Target, a DUF4440 domain-containing protein from Alphaproteobacteria: MMDDGKVWSGEKRFWLEGSEAFDALMDDECLMVFPGMGVMPAMETRDALRHAPRWSSVDFADCKIARPDADTLVLAYKAEGHRDGDTPYRAYCSSTYRCHDHRWKLVQHQQTPLR
Starting binder, a nanobody: QVQLQESGGGLVMTGGSLRLSCAVSGRTLSVLAVAWFRQAPGKEREFVSGMYVLKGITYSADSVKDRFTISRDKTKNTVYLQMNSLKPEDTAVYYCAARDLFQGYDESDPDSYKYWGQGTQVTVSS

Modelled complex:
Amino acid sequence: MMDDGKVWSGEKRFWLEGSEAFDALMDDECLMVFPGMGVMPAMETRDALRHAPRWSSVDFADCKIARPDADTLVLAYKAEGHRDGDTPYRAYCSSTYRCHDHRWKLVQHQQTPLR
Amino acid sequence: QVQLQESGGGLVMTGGSLRLSCAVSGRTLSVLAVAWFRQAPGKEREFVSGMYVLKGITYSADSVKDRFTISRDKTKNTVYLQMNSLKPEDTAVYYCAARDLFQGYDESDPDSYKYWGQGTQVTVSS
């Protein structure tokens, strides 16, 4: 059972650590949906992000957690990500986690970018 | 260091065709979004056509989407712009631009693109 603080800290790892977090915390059957990238299975996501720049910082707002059952977490939030030399990236996001063998792994993530 | 080099520009008659190339070095093409912009004298750069290279998902300005096609060759680390049915108003310097995945999300805004080529002139005559 994760408390809310640990849940949000884990979500930020995907933004700040990039491929390291995906290797550690993403389920092998995870489905990702990114702006302009379509539907990306876990392996394709890991390969694409291995060479992507990391976010320097990220701010979360409008954070909500749903706990449909003991083994499922659903997150919804607004993210603002920053990289050196880039305009800020803003998106509404969702993530779903499942607990298997006492490990929480990401099984779904989607970003809806803001203009 | 990501570098972009355009080629394939030139003089062509109205109704003709050209293919522009953008060779990318310093980064695997598949981890980029690549776009073509153009700038006529005295005008701002305007978006032409772009691609999220990994999945080959394309997007084009309405004014060119029936005439211009963007494509890629991952083995040559190169993006192409096939320009058909060219018109005098297509005359411009054409620039290749690229951005990393998950940057600011406005495909048509030049400020969303981090890496730029030097440009190649396309001139469409009557």

The site on the target is a mixed surface. Helix residues Glu44, Asp47, Ala48 and Leu49 lie beside strand residues Phe34, Pro35, Val39 and Met40, with Gly36 and Met37 in a loop between them. Further loops add His51 to Trp55 and Arg83 to Asp86, and Arg115 is near the chain's end. The patch is therefore greasy around Met37 and charged towards its edges.

In the starting nanobody, CDR2 covers Met37 with Tyr52, Leu54 and Ile57, while Lys55 forms a salt bridge with the target's Glu44. CDR3 places Phe102 against Phe34 and Leu49, and CDR1 touches His51 through Val31. Numbering runs sequentially along each chain, not by an antibody scheme. Everything here is computed, not measured: the structures are modelled, and the outcomes rest on a model's scoring of the interface. Each design is compared with the parent sequence, the best one so far.

Y52W/D100E is predicted to impair binding relative to the parent sequence. Tyr52 in CDR2 packs against the target's Gly36 and Met37, and Asp100 in CDR3 against its Pro53. Neither replacement is placed with confidence. Trp is bulkier than Tyr and may fit less well, but the contacts cannot say which edit matters. The parent is kept.

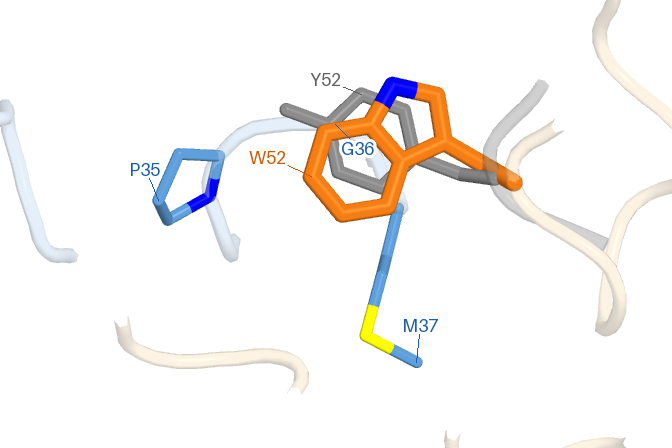
Y52W near the target's Pro35, Gly36 and Met37, with the old side chain in gray, the new one in orange and the target in blue. Here and below, any dashes link polar atoms that lie close in one sampled model; the discussion ignores those that don't recur across predictions.

I57V/Y105Q is computed to be neutral, about level with the parent. In CDR2, Ile57 packs on the target's Met37, while the shorter Val only grazes Gly36. In CDR3, Tyr105 packs on Arg115, and Gln keeps just a slight touch. Asp106 loses its salt bridge with Arg115, but Val31 gains Ala48 and Lys55 gains Met37, which may balance the losses. The parent stays.

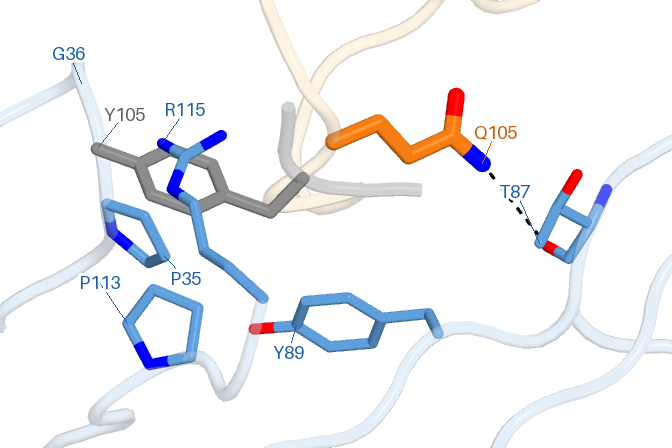
Y105Q near the target's Tyr89, Pro113 and Arg115.

Y105K/E107R is expected to hurt. Tyr105 lies against the target's Arg115, and Glu107, also in CDR3, has no steady contact. Neither new side chain has a confident position. Both edits add positive charge close to an arginine, so repulsion is a plausible reason. The parent sequence is unchanged.

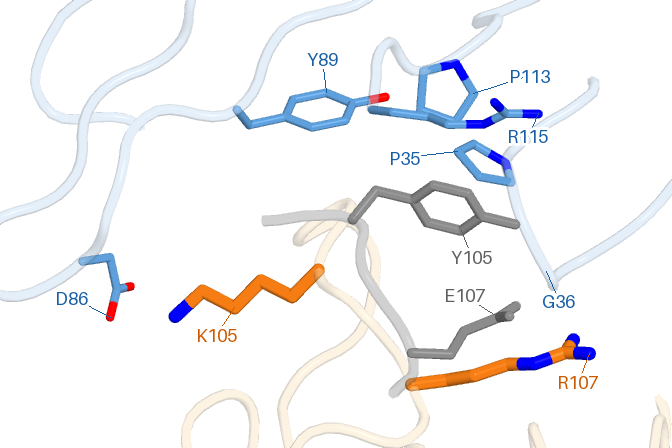
Y105K and E107R near the target's Asp86, Tyr89 and Arg115.

K55S/D100Y is computed to be unfavorable. Lys55 in CDR2 makes a salt bridge with the target's Glu44, and its side chain hydrogen-bonds to the backbone of Val39. Asp100 packs on Pro53. Both replacements are poorly resolved in the model. Ser is short and uncharged, so it cannot replace the salt bridge, though the part played by D100Y remains open. The parent carries on.

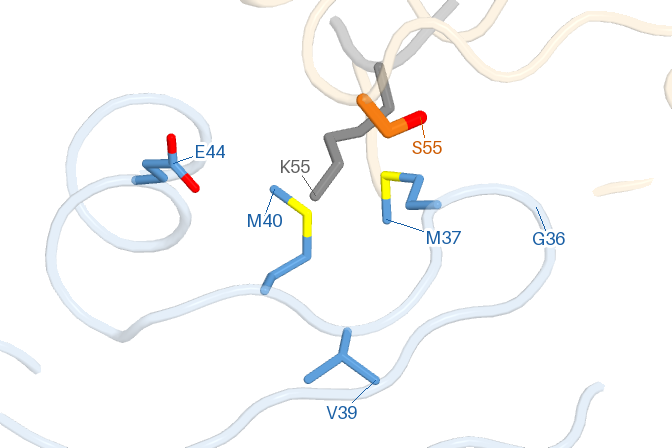
K55S near the target's Met37, Val39 and Glu44.

L54Y/L101A is predicted to improve binding. Leu54 in CDR2 touches only the target's Met37. Tyr54 reaches Met37, Glu44, Asp47 and Ala48, and hydrogen-bonds to Asp47. In CDR3, Leu101 packs on Met37 and its backbone bonds to Arg83, whereas Ala101 scarcely meets Pro35 and Met37. The larger, polar-tipped Tyr probably accounts for the wider contact at 54, but the two edits are not separated. This design becomes the parent sequence.

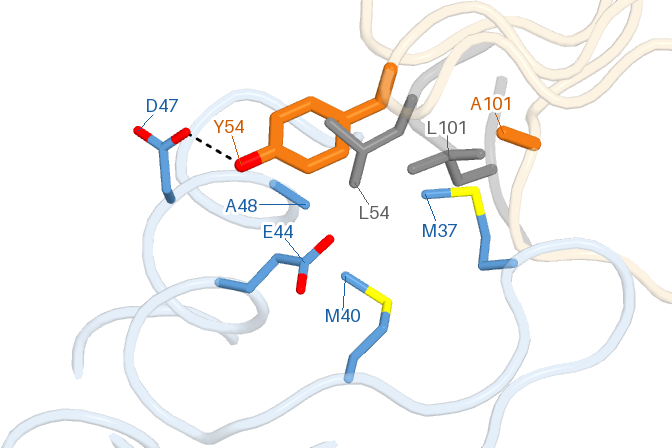
L54Y and L101A near the target's Met37, Glu44, Asp47 and Ala48.

Q103T/Y105E is expected to hurt against this new parent. Both positions are in CDR3. Gln103 packs on the target's Trp55 and Tyr89, and Thr still does. Tyr105 now hydrogen-bonds through its side chain to the backbone of Pro88, and Glu loses that bond, making only a faint contact with Arg115. The lost bond may contribute; opposite charge alone does not secure Arg115 here. The parent is retained.

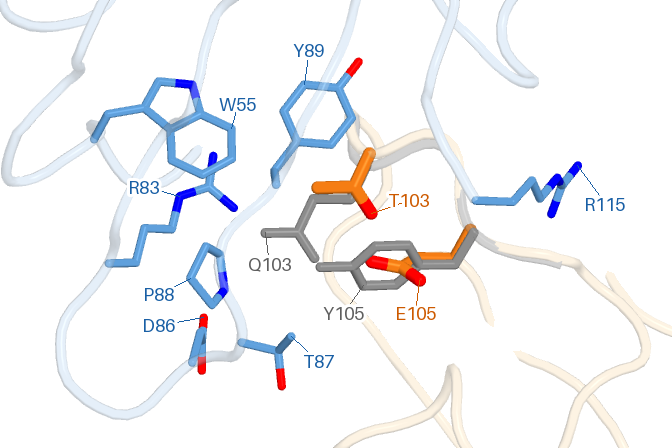
Q103T and Y105E near the target's Trp55, Pro88, Tyr89 and Arg115.

I57L/F102W is predicted to impair binding. Leu57 has only a marginal touch on the target's Gly36, where Ile57 packs on Met37. Trp102 meets the same residues as Phe102: Phe34, Met37, Met40, Ala48 and Leu49. Elsewhere, Lys55 loses its contacts with Met37 and Gln103 leaves Trp55, although Gln103 gains a hydrogen bond to Asp86. Trp's extra bulk may disturb its neighbors, but the contacts do not settle it. The parent remains.

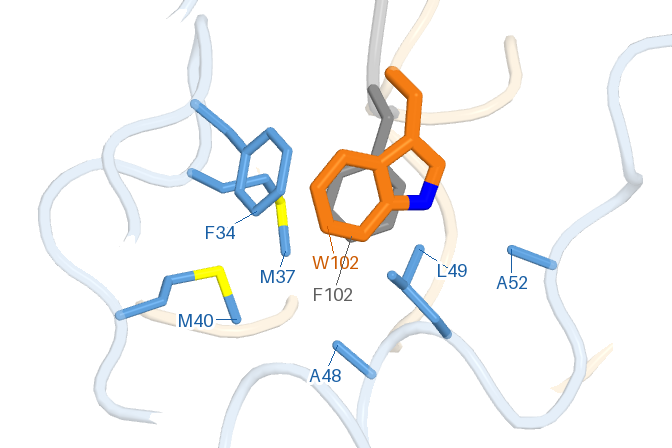
F102W near the target's Phe34, Met37, Met40, Ala48 and Leu49.

Y54N/K114Y is computed to be unfavorable. Tyr54 spans the target's Met37, Glu44, Asp47 and Ala48 and bonds to Asp47. Lys114, late in CDR3, forms a salt bridge with Asp86. Neither Asn54 nor Tyr114 is confidently placed. Asn is smaller than Tyr, and Tyr lacks lysine's positive charge, so either edit could be costly. The parent holds.

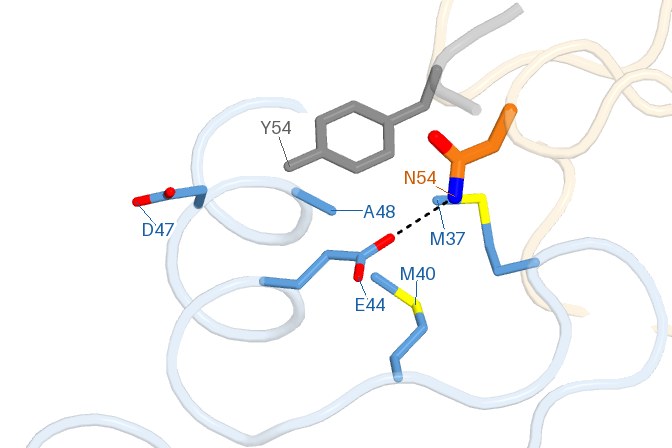
Y54N near the target's Met37, Glu44, Asp47 and Ala48.

Y52N/K55L is predicted to impair binding by a large margin. Tyr52 packs on the target's Gly36 and Met37. Lys55 pairs with Glu44, and its side chain hydrogen-bonds to the backbones of Met37 and Val39. Both replacements lack a confident position. Leu55 has neither the charge nor the polar group for those interactions, which likely matters, though Asn52 changes at the same time. The parent is unchanged.

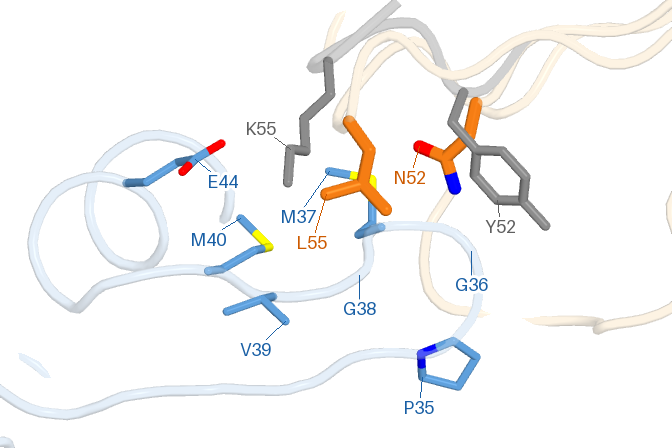
Y52N and K55L, laid onto the earlier design's pose, near the target's Met37, Val39 and Glu44.

V31T/Y52L is expected to help, and by a large margin. In CDR1, Thr31 packs on the target's His51 and Ala52 just as Val31 does. In CDR2, Leu52 keeps Met37 but gives up Gly36. CDR3 gains backbone hydrogen bonds from Ala101 to Met37 and from Phe102 to Gly36, while Lys55 loses its salt bridge with Glu44 and Ile57 leaves Met37. Nonpolar Leu suits Met37, but the gain belongs to the pair. This is the new parent sequence.

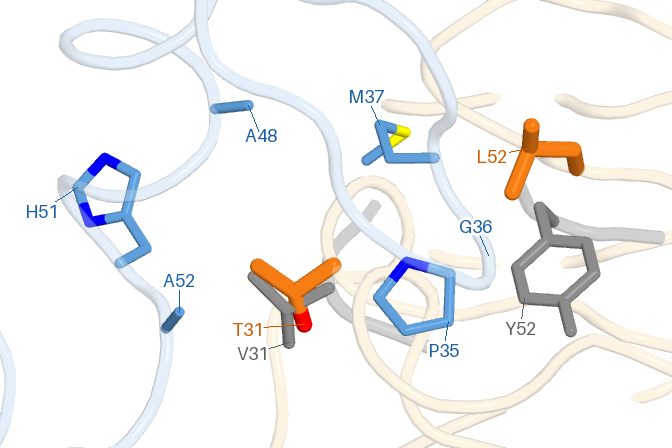
V31T and Y52L near the target's Gly36, Met37, His51 and Ala52.

F102I/G104D is predicted to impair binding. Phe102 in CDR3 packs on the target's Phe34, Met37, Ala48 and Leu49. Ile102 drops Ala48, although its backbone bonds to both Gly36 and Met37. Gly104 has a backbone bond to Gly36, and Asp104 retains only a weak touch. Ile is smaller and lacks an aromatic ring, which may explain its reduced cover. The parent stays in place.

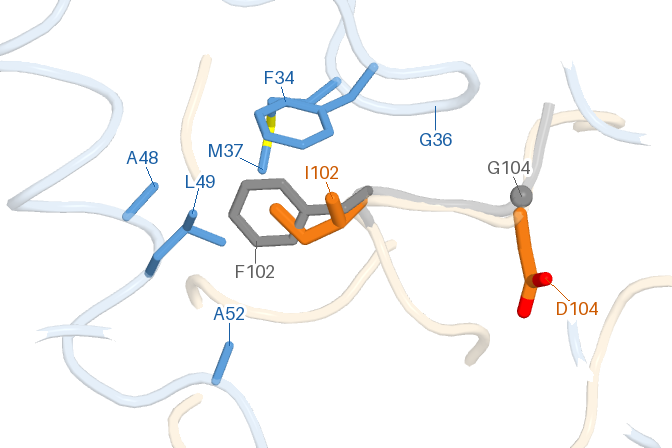
F102I and G104D near the target's Phe34, Gly36, Met37, Ala48 and Leu49.

S30A/D100Y is computed to be strongly unfavorable. Ser30 in CDR1 has a slight contact with the target's Met37, and Ala30 has none that is steady. Asp100 lies lightly against Arg83, whereas Tyr100 packs on Pro53. The backbone bonds of Ala101 and Phe102 disappear, as does Thr28's contact with His51. Removing a negative charge near Arg83 may hurt, but the wider losses cannot be assigned to one edit. The parent is kept.

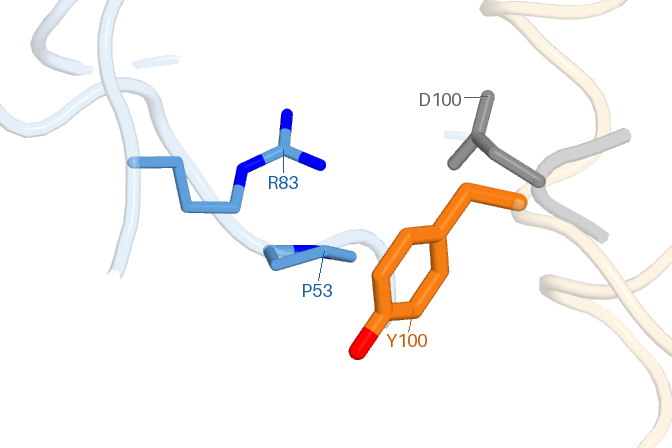
D100Y near the target's Pro53 and Arg83.

Q103Y/G104E is predicted to improve binding. Gln103 packs on the target's Trp55 and Tyr89. Tyr103 keeps both, adds Phe34 and Gln111, and hydrogen-bonds to Arg54. Gly104 gives up its backbone bond to Gly36, and Glu104 only brushes that residue. Tyr's aromatic ring and polar hydroxyl plausibly suit this mixed pocket, though the edits are tested together. The design becomes the parent sequence.

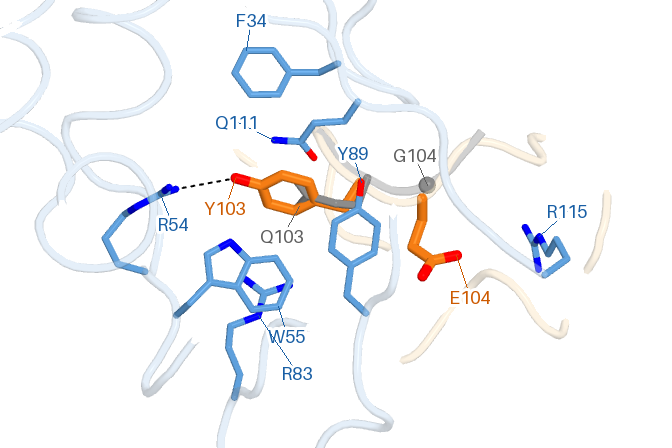
Q103Y and G104E near the target's Phe34, Arg54, Trp55, Tyr89 and Gln111.

Y103F/Y105V is expected to hurt badly. Phe103 keeps the target's Trp55 and Tyr89 but loses Phe34, Gln111 and the hydrogen bond to Arg54. Tyr105 packs on Pro35 and Pro113, while Val105 has no steady contact. Ser30 gains a side-chain bond to the backbone of Ala48, evidently without making up the difference. Phe lacks Tyr's hydroxyl and Val is much smaller, so both edits may contribute. The parent remains.

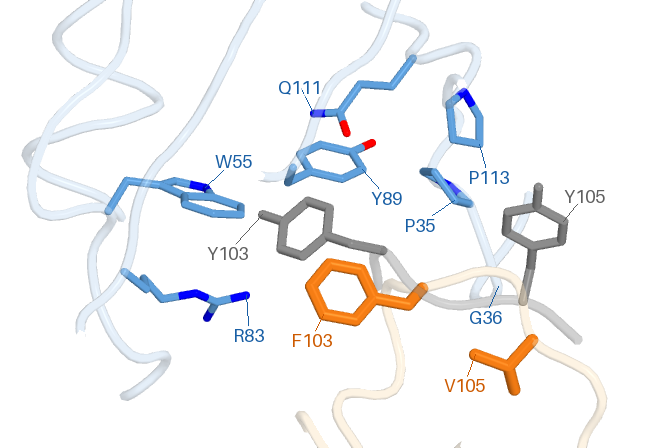
Y103F and Y105V near the target's Pro35, Trp55, Tyr89, Gln111 and Pro113.

L52V/S112N is computed to be unfavorable. Leu52 packs on the target's Met37, whereas Val52 makes only light contact with Met37 and Gly36. In CDR3, Ser112 has no steady partner, and Asn112 finds a faint one in Arg115. Val's shorter side chain probably covers Met37 less well, though S112N is not ruled out as a cause. The parent is retained.

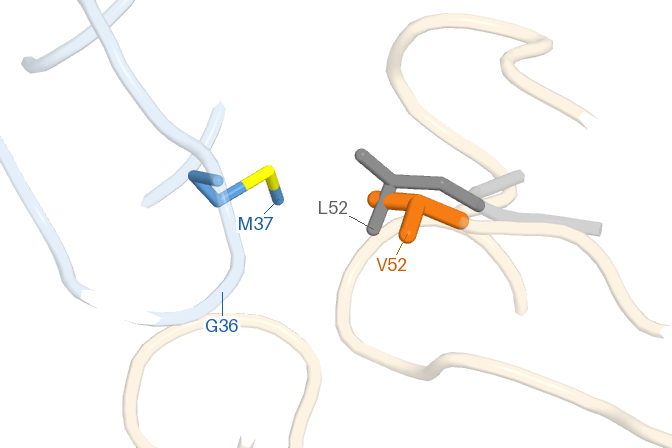
L52V near the target's Gly36 and Met37.

The best design overall is therefore the one that introduces Q103Y/G104E. It carries V31T, Y52L, L54Y, L101A, Q103Y and G104E, and is predicted to bind far better than the starting nanobody.

Best design: QVQLQESGGGLVMTGGSLRLSCAVSGRTLSTLAVAWFRQAPGKEREFVSGMLVYKGITYSADSVKDRFTISRDKTKNTVYLQMNSLKPEDTAVYYCAARDAFYEYDESDPDSYKYWGQGTQVTVSS

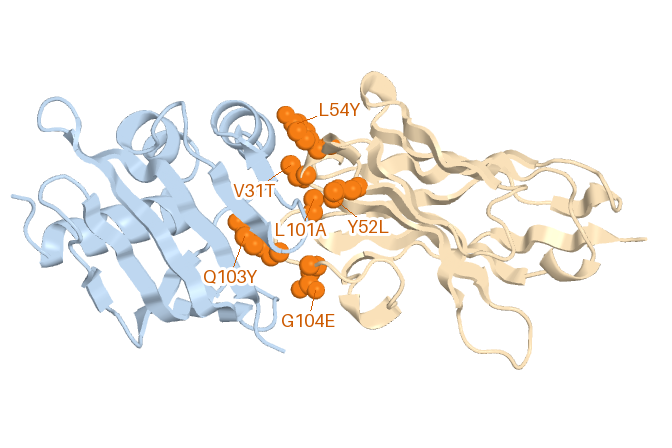
The whole final complex, with the target in pale blue, the binder in pale orange and the side chains that differ from the start as orange spheres.

The predictions favor a binder that covers the target's Met37 with a mid-sized nonpolar side chain at 52. Leu is in the best design, while Trp, Asn and Val all appear in weaker pairs. Position 54 favors Tyr, which reaches the helix and bonds to Asp47. Position 55 favors Lys, whose side chain bonds to the backbones of Met37 and Val39 even when the salt bridge with Glu44 is absent; Ser and Leu both fare poorly in company.

In CDR3, Phe102 suits the greasy pocket of Phe34, Met37, Ala48 and Leu49 better than Trp or Ile appear to. Tyr103 is favored for joining aromatic contact with a bond to Arg54. Tyr105 is worth keeping: Lys, Glu and Val come with losses, and Gln is merely neutral in the starting background. Charge matters at the edges, where Asp100 faces Arg83 and Lys114 pairs with Asp86. It is best to avoid added positive charge near Arg115, and small or uncharged replacements for Lys55. Most of these edits are tested in pairs, so each preference is a lead to be tested singly, not a settled rule.